# Side-chain substitutions in a nanobody against a Bradyrhizobium response regulator

The target is a response regulator from Bradyrhizobium: MHLGHCQETSPGSTIVLVEDEDLLRELLEETLVEAGYGVLSTASGEEAAGLLNRGSVPRVLVTDVNLGRARMDGWEVARVARAIDPGCAILYVSGDSAHRWATEGVPQSVLLAKPFAPAQLVEAIWGLLTRSGSIPS

The starting nanobody, numbered sequentially along its chain, is: EVQLVESGGGVVQPGGSLRLSCAASGFTSDIAGMSWVRQAPGKGPEWVSWIVIIVGLPFYADSVKGRFTISRDNSKNTLYLQMNSLRPEDTALYYCATDTGDNGEFDSSSQGTLVTVSS

Modelled complex:
């Protein structure tokens, strides 16, 4: 099996990260950058919507479900991303809202339950990108 | 600078309707969303409804779903809130707000219009 070729980043390799907790956001961003992704970090659903509004449509949206007291939660941010690009891959990060994923989650999304190791984040995104690469086209 | 002027508040009986308007001037392409926010006496602000500009998607707080409708007149930069089946708990100061989403820090808001729902 021939697995030795390292592919360079593509235009769709950008991740938008939405996480309101500063330390966690910094950790997740660092993890994703070290894995080779371009990352646009945001601290609220409103900030994420602003990036999407300006045409920064990511290959993957990684969003915490609970974004504090902001008006947009992660469920809503994901719906905006999919309205702009139906092929946008969605990964939710959740501590206490996993039960809501079946009703609130967008189709073909994945939920990663807290607590998780940074490697689990990278693995979940890889899983999404292999499926996402098959779906949009 | 975005300036927002709201109108349409007043006193109405339970079950009644009101339509709020919010005229924006100085609107820029950087605006990512527009919202209706309310603040009842003794409570903190509550986002009632908002619309994401780029896709025109409306969102509603659970407390108003099915009763309130947000809309936007793209030719006049005017945001509306149609409020039906009003209840006493809808009594609040209502104002509109915009945000750019940039840095999460920039918002413009109107002064507010009082809606009173009482028998």
């Amino acid at each position: 099996m021939h697995l030795g070729h390292c592919q360079e980043t593509s235009p769709g390799s950008t991740i938008v990260l939405v996480e309101d907790e500063d330390l966690l956001r910094e950790l997740l961003e660092e993890t994703l950058v070290e894995a080779g992704y371009g990352v646009l970090s945001t601290a609220s659903g409103e900030e994420a919507a602003g990036l999407l509004n300006r045409g920064s449509v990511p290959r993957v949206l990684v969003t915490d479900v609970n974004l504090g007291r902001a008006r947009m939660d992660g469920w809503e941010v994901a719906r905006v991303a999919r309205a702009i690009d139906p092929g946008c891959a969605i990964l939710y990060v959740s501590g206490d809202s996993a039960h809501r994923w079946a009703t609130e989650g967008v189709p073909q999304s994945v939920l990663l339950a807290k607590p998780f190791a940074p490697a689990q984040l990278v693995e979940a995104i890889w899983g999404l990108l292999t499926r996402s690469g098959s779906i949009p086209s | 600078e975005v300036q927002l002027v709201e109108s349409g508040g007043g006193v109405v009986q339970p079950g009644g309707s009101l339509r709020l308007s919010c005229a924006a001037s100085g609107f820029t392409s950087d605006i990512a969303g527009m919202s209706w926010v309310r603040q009842a006496p003794g409570k903190g602000p509550e986002w009632v409804s908002w619309i994401v500009i780029i896709v025109g998607l409306p969102f509603y707080a659970d407390s108003v779903k099915g009763r309130f409708t947000i809309s936007r007149d793209n030719s006049k930069n005017t945001l509306y809130l149609q409020m039906n089946s009003l209840r006493p708990e809808d009594t609040a100061l209502y104002y509109c707000a915009t945000d750019t989403g940039d840095n999460g820090e920039f918002d413009s808001s109107s002064q507010g219009t009082l809606v009173t729902v009482s028998s």

All structures and binding outcomes are computational predictions, not experimental measurements.

## 1. W50Q/I54N/F59N/N103K

The starting design is the first template, meaning the best design so far, on which each candidate is built. It has no reliable placement on the target, so the contacts of its W50, I54, F59 and N103 are unknown. In this binder, W50Q/I54N/F59N/N103K is predicted to reduce binding. The candidate cannot be placed reliably either, leaving the loss unexplained.

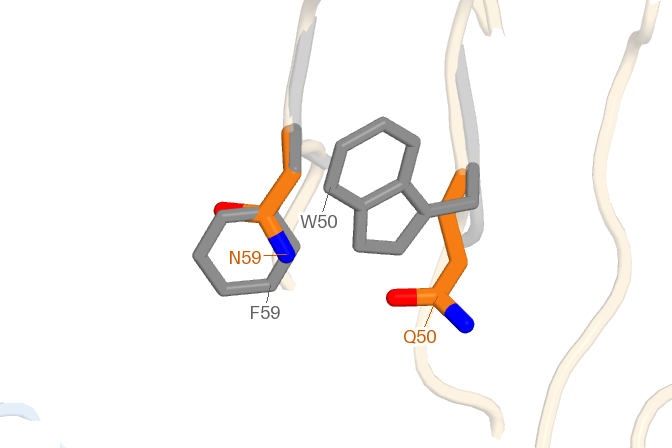
W50Q/F59N, with the old binder laid onto the new pose, old side chains gray and new ones orange; target residues, blue elsewhere, are too distant to draw. Throughout, dashed lines are the polar contacts of just the one model drawn; the description keeps to bonds found in a majority of the models.

## 2. V55Y

V55Y puts a large aromatic ring in place of a binder valine with no known partners. The target is expected to find this candidate a looser partner. Its binding geometry remains uncertain.

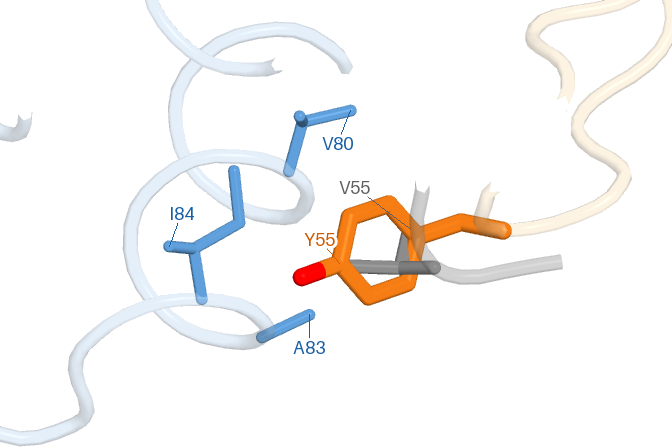
V55Y with target V80, A83 and I84.

## 3. I54S

I54S exchanges a hydrophobic binder residue, its contacts still undefined, for a small polar one. The prediction is weakened binding relative to the template. No dependable pose emerges, although the result suggests that nonpolar bulk is useful here.

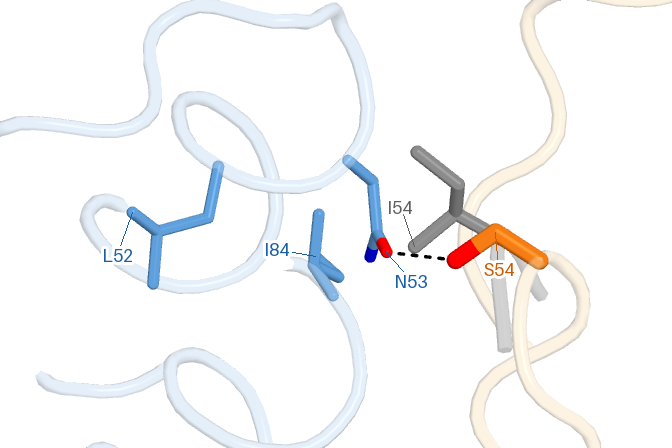
I54S with target L52, N53 and I84.

## 4. A32Q

A32Q lengthens a binder alanine of unknown surroundings into an amide. Benchmarked against the template, the candidate ranks lower for predicted binding. Without a trustworthy pose, the effects of size and polarity cannot be separated.

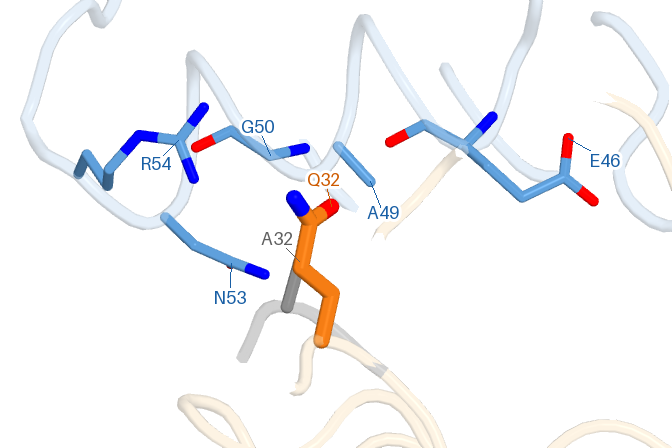
A32Q with target E46, A49, G50, N53 and R54.

## 5. G101R

Binder G101 likewise has no assignable contacts. If G101R is made, binding is expected to be poorer. The complex stays unresolved, and added charge, added bulk or lost backbone freedom could each be responsible.

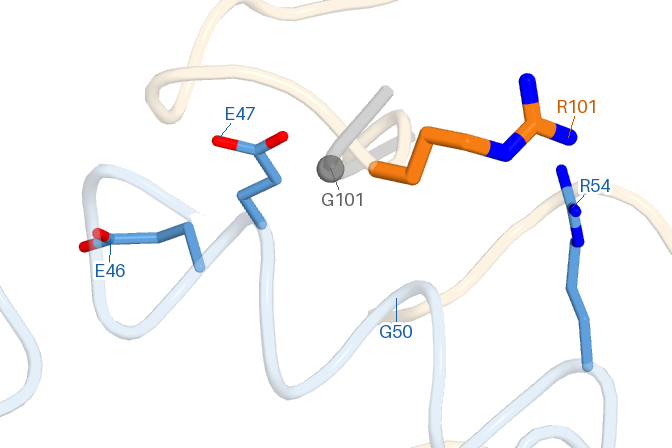
G101R with target E46, E47, G50 and R54.

## 6. D30S/A32N/W50H/D99N

D30S/A32N/W50H/D99N removes two negative charges, enlarges an alanine and shrinks an aromatic ring, all at binder positions without established partners. Its predicted effect, relative to the template, is to reduce binding. Placement is again too doubtful to suggest a cause.

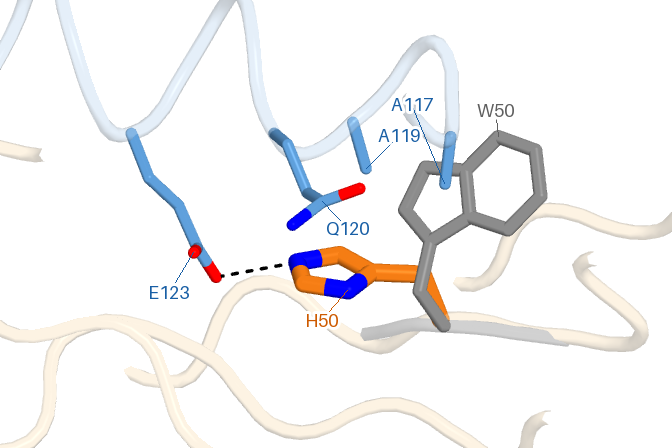
W50H, with the old binder laid onto the new pose, and target A117, A119, Q120 and E123.

## 7. S29H/I54Y/F59W/G101S

S29H/I54Y/F59W/G101S enlarges four binder residues whose contacts are undetermined. In this binder, the combination reduces computed binding. It yields no credible pose, and no single substitution can be blamed.

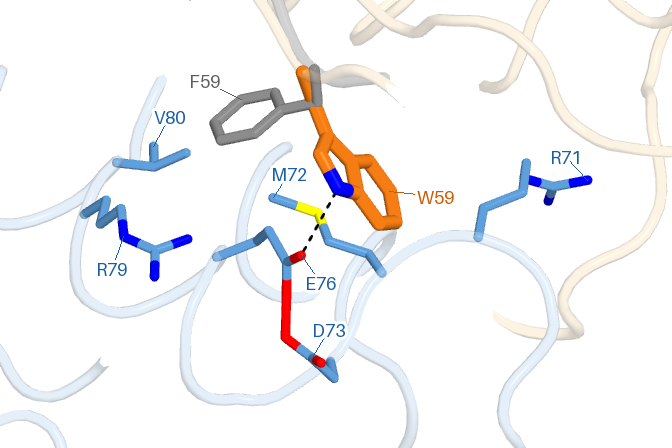
F59W with target R71, M72, D73, E76, R79 and V80.

## 8. S35N/I53L

S35N/I53L keeps one binder position polar and the other aliphatic; neither has defined contacts. The target is predicted to find this an essentially unchanged partner. The geometry is still unsettled, and the starting design remains the template.

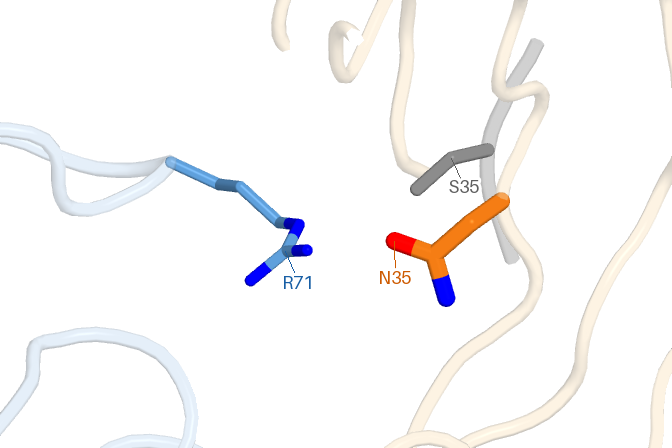
S35N with target R71.

## 9. L57M

L57M replaces a branched binder leucine, of unknown contacts, with a longer and more flexible side chain. The prediction is improved binding, and the candidate becomes the template.

The binder now has a defined pose, with M57 resting against target R79 and V80. Methionine plausibly adapts to the nonpolar surface offered by a valine and the aliphatic stem of an arginine, although these contacts alone do not explain its advantage over leucine.

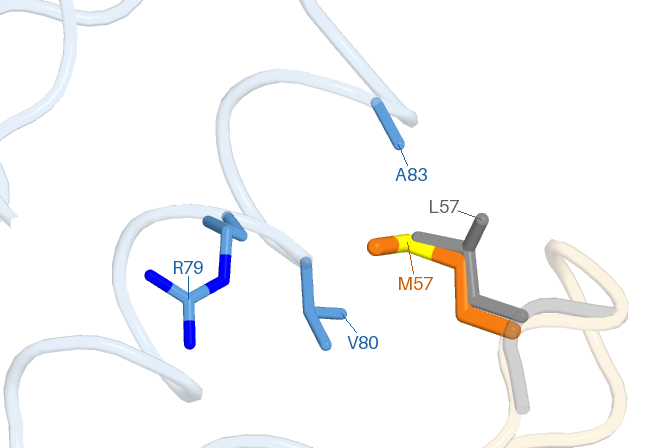
L57M with target R79, V80 and A83.

## 10. T28N/G33I

T28N/G33I alters two binder residues that make no persistent contact with the target. Benchmarked against the template, this candidate ranks far higher for predicted binding, and both substitutions are carried forward.

N28 stays uninvolved, whereas I33 meets target E46 and A49 on a helix and R71 in a loop. Elsewhere, the backbone hydrogen bond from binder I54 to target N53 disappears, as does the contact of binder F59 with target M72. Isoleucine probably fills space that glycine leaves empty, but its contribution is not isolated from that of T28N.

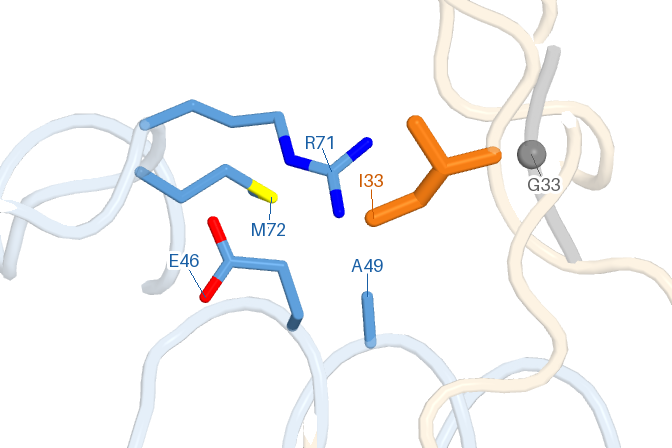
G33I with target E46, A49, R71 and M72.

## 11. D30S/W50Y/I53V/G56N

In the template, D30 grazes target N53, W50 lies against target R71 and M72, and I53 and G56 have no lasting contacts. If D30S/W50Y/I53V/G56N is made, binding is expected to be better. All four substitutions enter the template.

Y50 retains the tryptophan's packing and adds a hydrogen bond to target E76, while binder F106 comes against target R71. S30 still only grazes target N53, and binder V53 and N56 remain disengaged. A ring that both packs and donates a hydrogen bond may suit this site, though the gain belongs to the group.

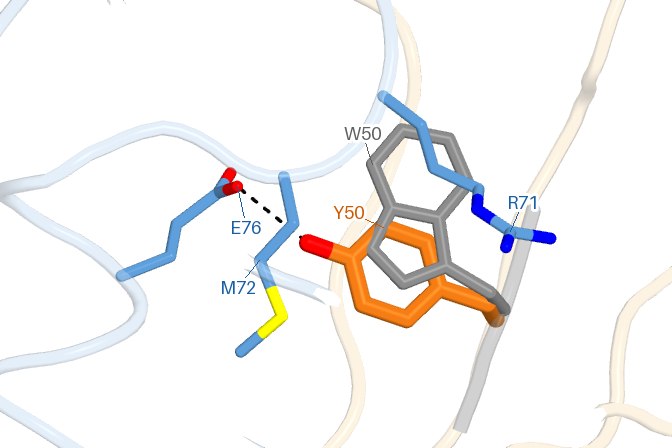
W50Y with target R71, M72 and E76.

## 12. I31N

I31N introduces an amide where binder I31 only brushes target N53. Relative to the template, its modelled effect is to reduce binding. N31 keeps that marginal contact, and binder G101 gains a main-chain hydrogen bond with the backbone of target E47, so the contacts do not explain the decline.

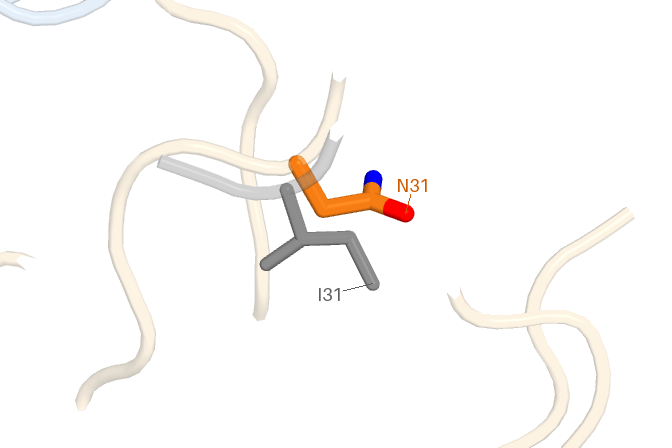
I31N, with no target residue near enough to draw.

## 13. Y50K

Y50K places a flexible cation where the binder's tyrosine lies against target R71 and M72 and hydrogen-bonds to E76. In this binder, the substitution is predicted to reduce binding.

K50 forms a salt bridge with target E46 but keeps none of the tyrosine's contacts. Target R71 also loses its packing with binder W47 and F106 and its salt bridge with binder D99. The ring thus appears to support a network around this arginine that the new ion pair cannot replace.

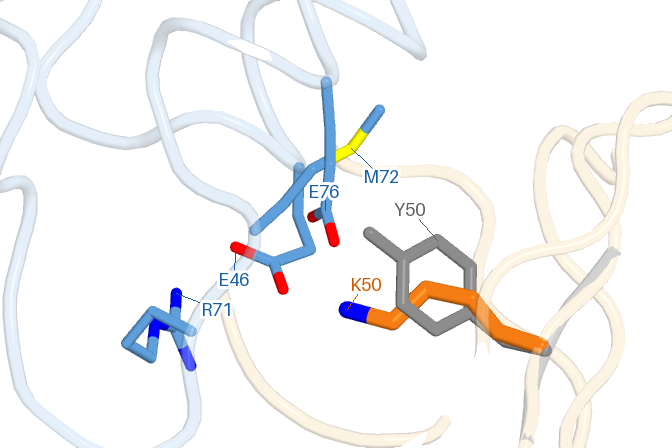
Y50K with target E46, R71, M72 and E76.

## 14. N28T/Y50W/M57L/F106A

N28T/Y50W/M57L/F106A restores three starting residues and truncates F106, which contacts target R71. In the template, N28 has no stable partner, Y50 engages target R71, M72 and E76, and M57 covers target R79 and V80. The target is expected to find this candidate a comparable partner, and the template is retained.

W50 contacts target R71 and E76, hydrogen-bonding to the latter, and L57 keeps the methionine's partners. T28 and A106 make no sustained contact, and binder S29 loses its backbone hydrogen bond to target N53. Tryptophan and leucine seem serviceable in this background and F106 dispensable, although opposing effects could cancel.

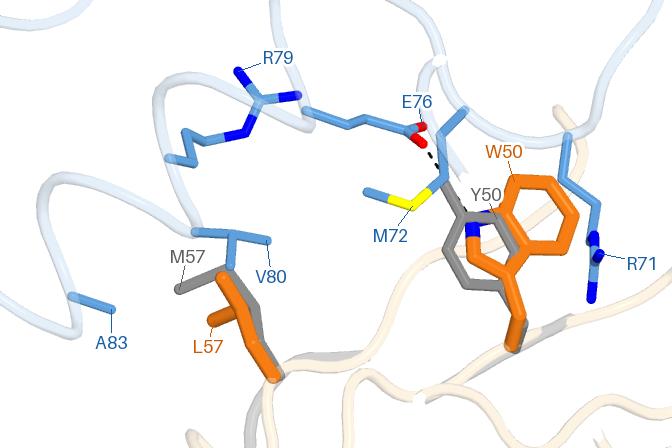
Y50W/M57L with target R71, M72, E76, R79, V80 and A83.

## 15. I54H/D99L

Binder I54 sits against target N53 and I84, while binder D99 forms a salt bridge with target R71. For I54H/D99L, the prediction is greatly weakened binding relative to the template.

The candidate can no longer be positioned with confidence. A polar ring may fit poorly beside target I84, and leucine cannot pair with arginine's charge; either or both could account for the loss.

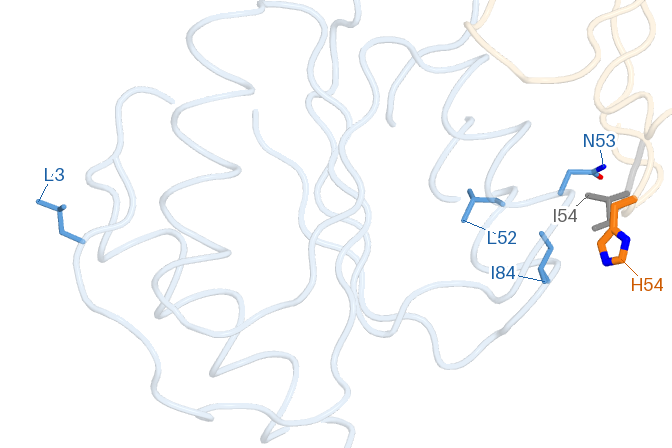
I54H with target L3, L52, N53 and I84.

## 16. I33H/F59K

I33H/F59K replaces two hydrophobic binder residues: I33, now against target E46 and A49, and F59, against target E76 and V80. Benchmarked against the template, the candidate ranks far lower for predicted binding.

No reliable pose remains. Although each site borders a target glutamate, nonpolar packing seems to matter more than potential polar pairing at one or both.

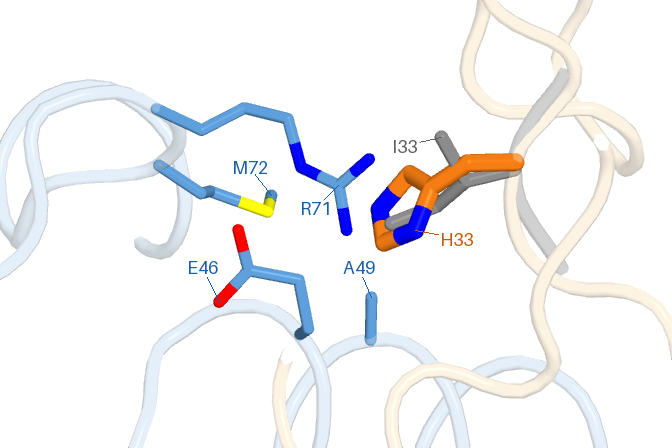
I33H, with the candidate laid onto the template's pose, and target E46, A49, R71 and M72.

## 17. S29N/S30F/I33M/D99L

Binder S29 makes a backbone hydrogen bond to target N53, which S30 lightly touches; binder I33 abuts target E46 and A49, and binder D99 pairs with target R71. If S29N/S30F/I33M/D99L is made, binding is expected to be much poorer, so the template stands.

N29 and F30 make no consistent contact, M33 retains only target E46, and L99 merely skims that glutamate. Binder Y50 and F106 lose their packing against target R71, although binder I54 regains its backbone hydrogen bond to target N53. Disruption around the arginine is a plausible cause, but D99L is never tested alone.

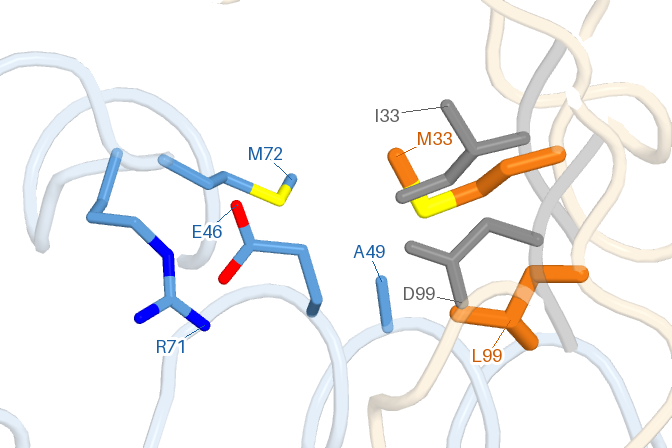
I33M/D99L with target E46, A49, R71 and M72.

## What the predictions favor

The best design overall is candidate 11, which carries T28N/D30S/G33I/W50Y/I53V/G56N/L57M. It has a confidently modelled interface and far better predicted binding than the starting nanobody.

Its sequence is: EVQLVESGGGVVQPGGSLRLSCAASGFNSSIAIMSWVRQAPGKGPEWVSYIVVIVNMPFYADSVKGRFTISRDNSKNTLYLQMNSLRPEDTALYYCATDTGDNGEFDSSSQGTLVTVSS

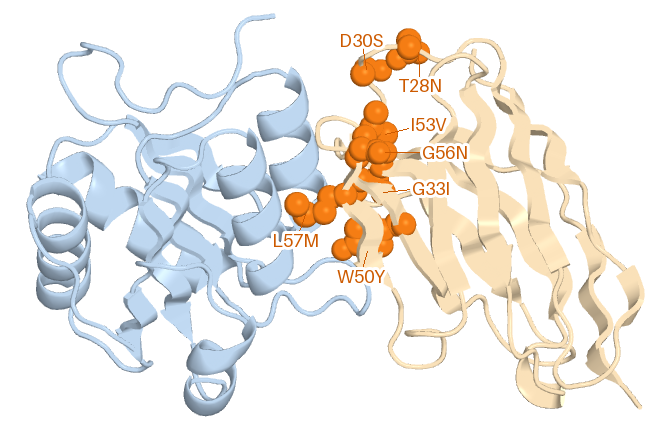
The final complex, with the target pale blue, the binder pale orange and side chains that differ from the start as orange spheres.

The predictions favor hydrophobic cover for the target helix bearing E76, R79, V80, A83 and I84. Binder V52, V55, M57 and F59 converge on target V80, while binder I54 reaches target I84 and N53. Along the other contacted helix, they favor an aliphatic residue at binder position 33, against target E46 and A49, and a small one at 32, against N53. Binder S29 adds a backbone hydrogen bond to target N53, and binder D102 a salt bridge to target R54.

In the target loop, R71 appears best served by aromatic packing combined with polar partners. Binder W47, Y50 and F106 supply the rings, S35 a hydrogen bond and D99 the countercharge. Binder position 50 favors an aromatic hydrogen-bond donor that reaches target E76: tyrosine, or possibly tryptophan.

Single substitutions in the binder argue against lysine at 50 and asparagine at 31 and, without a reliable structural explanation, against glutamine at 32, serine at 54, tyrosine at 55 and arginine at 101. Combined substitutions suggest, less directly, keeping the acid at 99 and avoiding polar or charged side chains at 33, 54 and 59.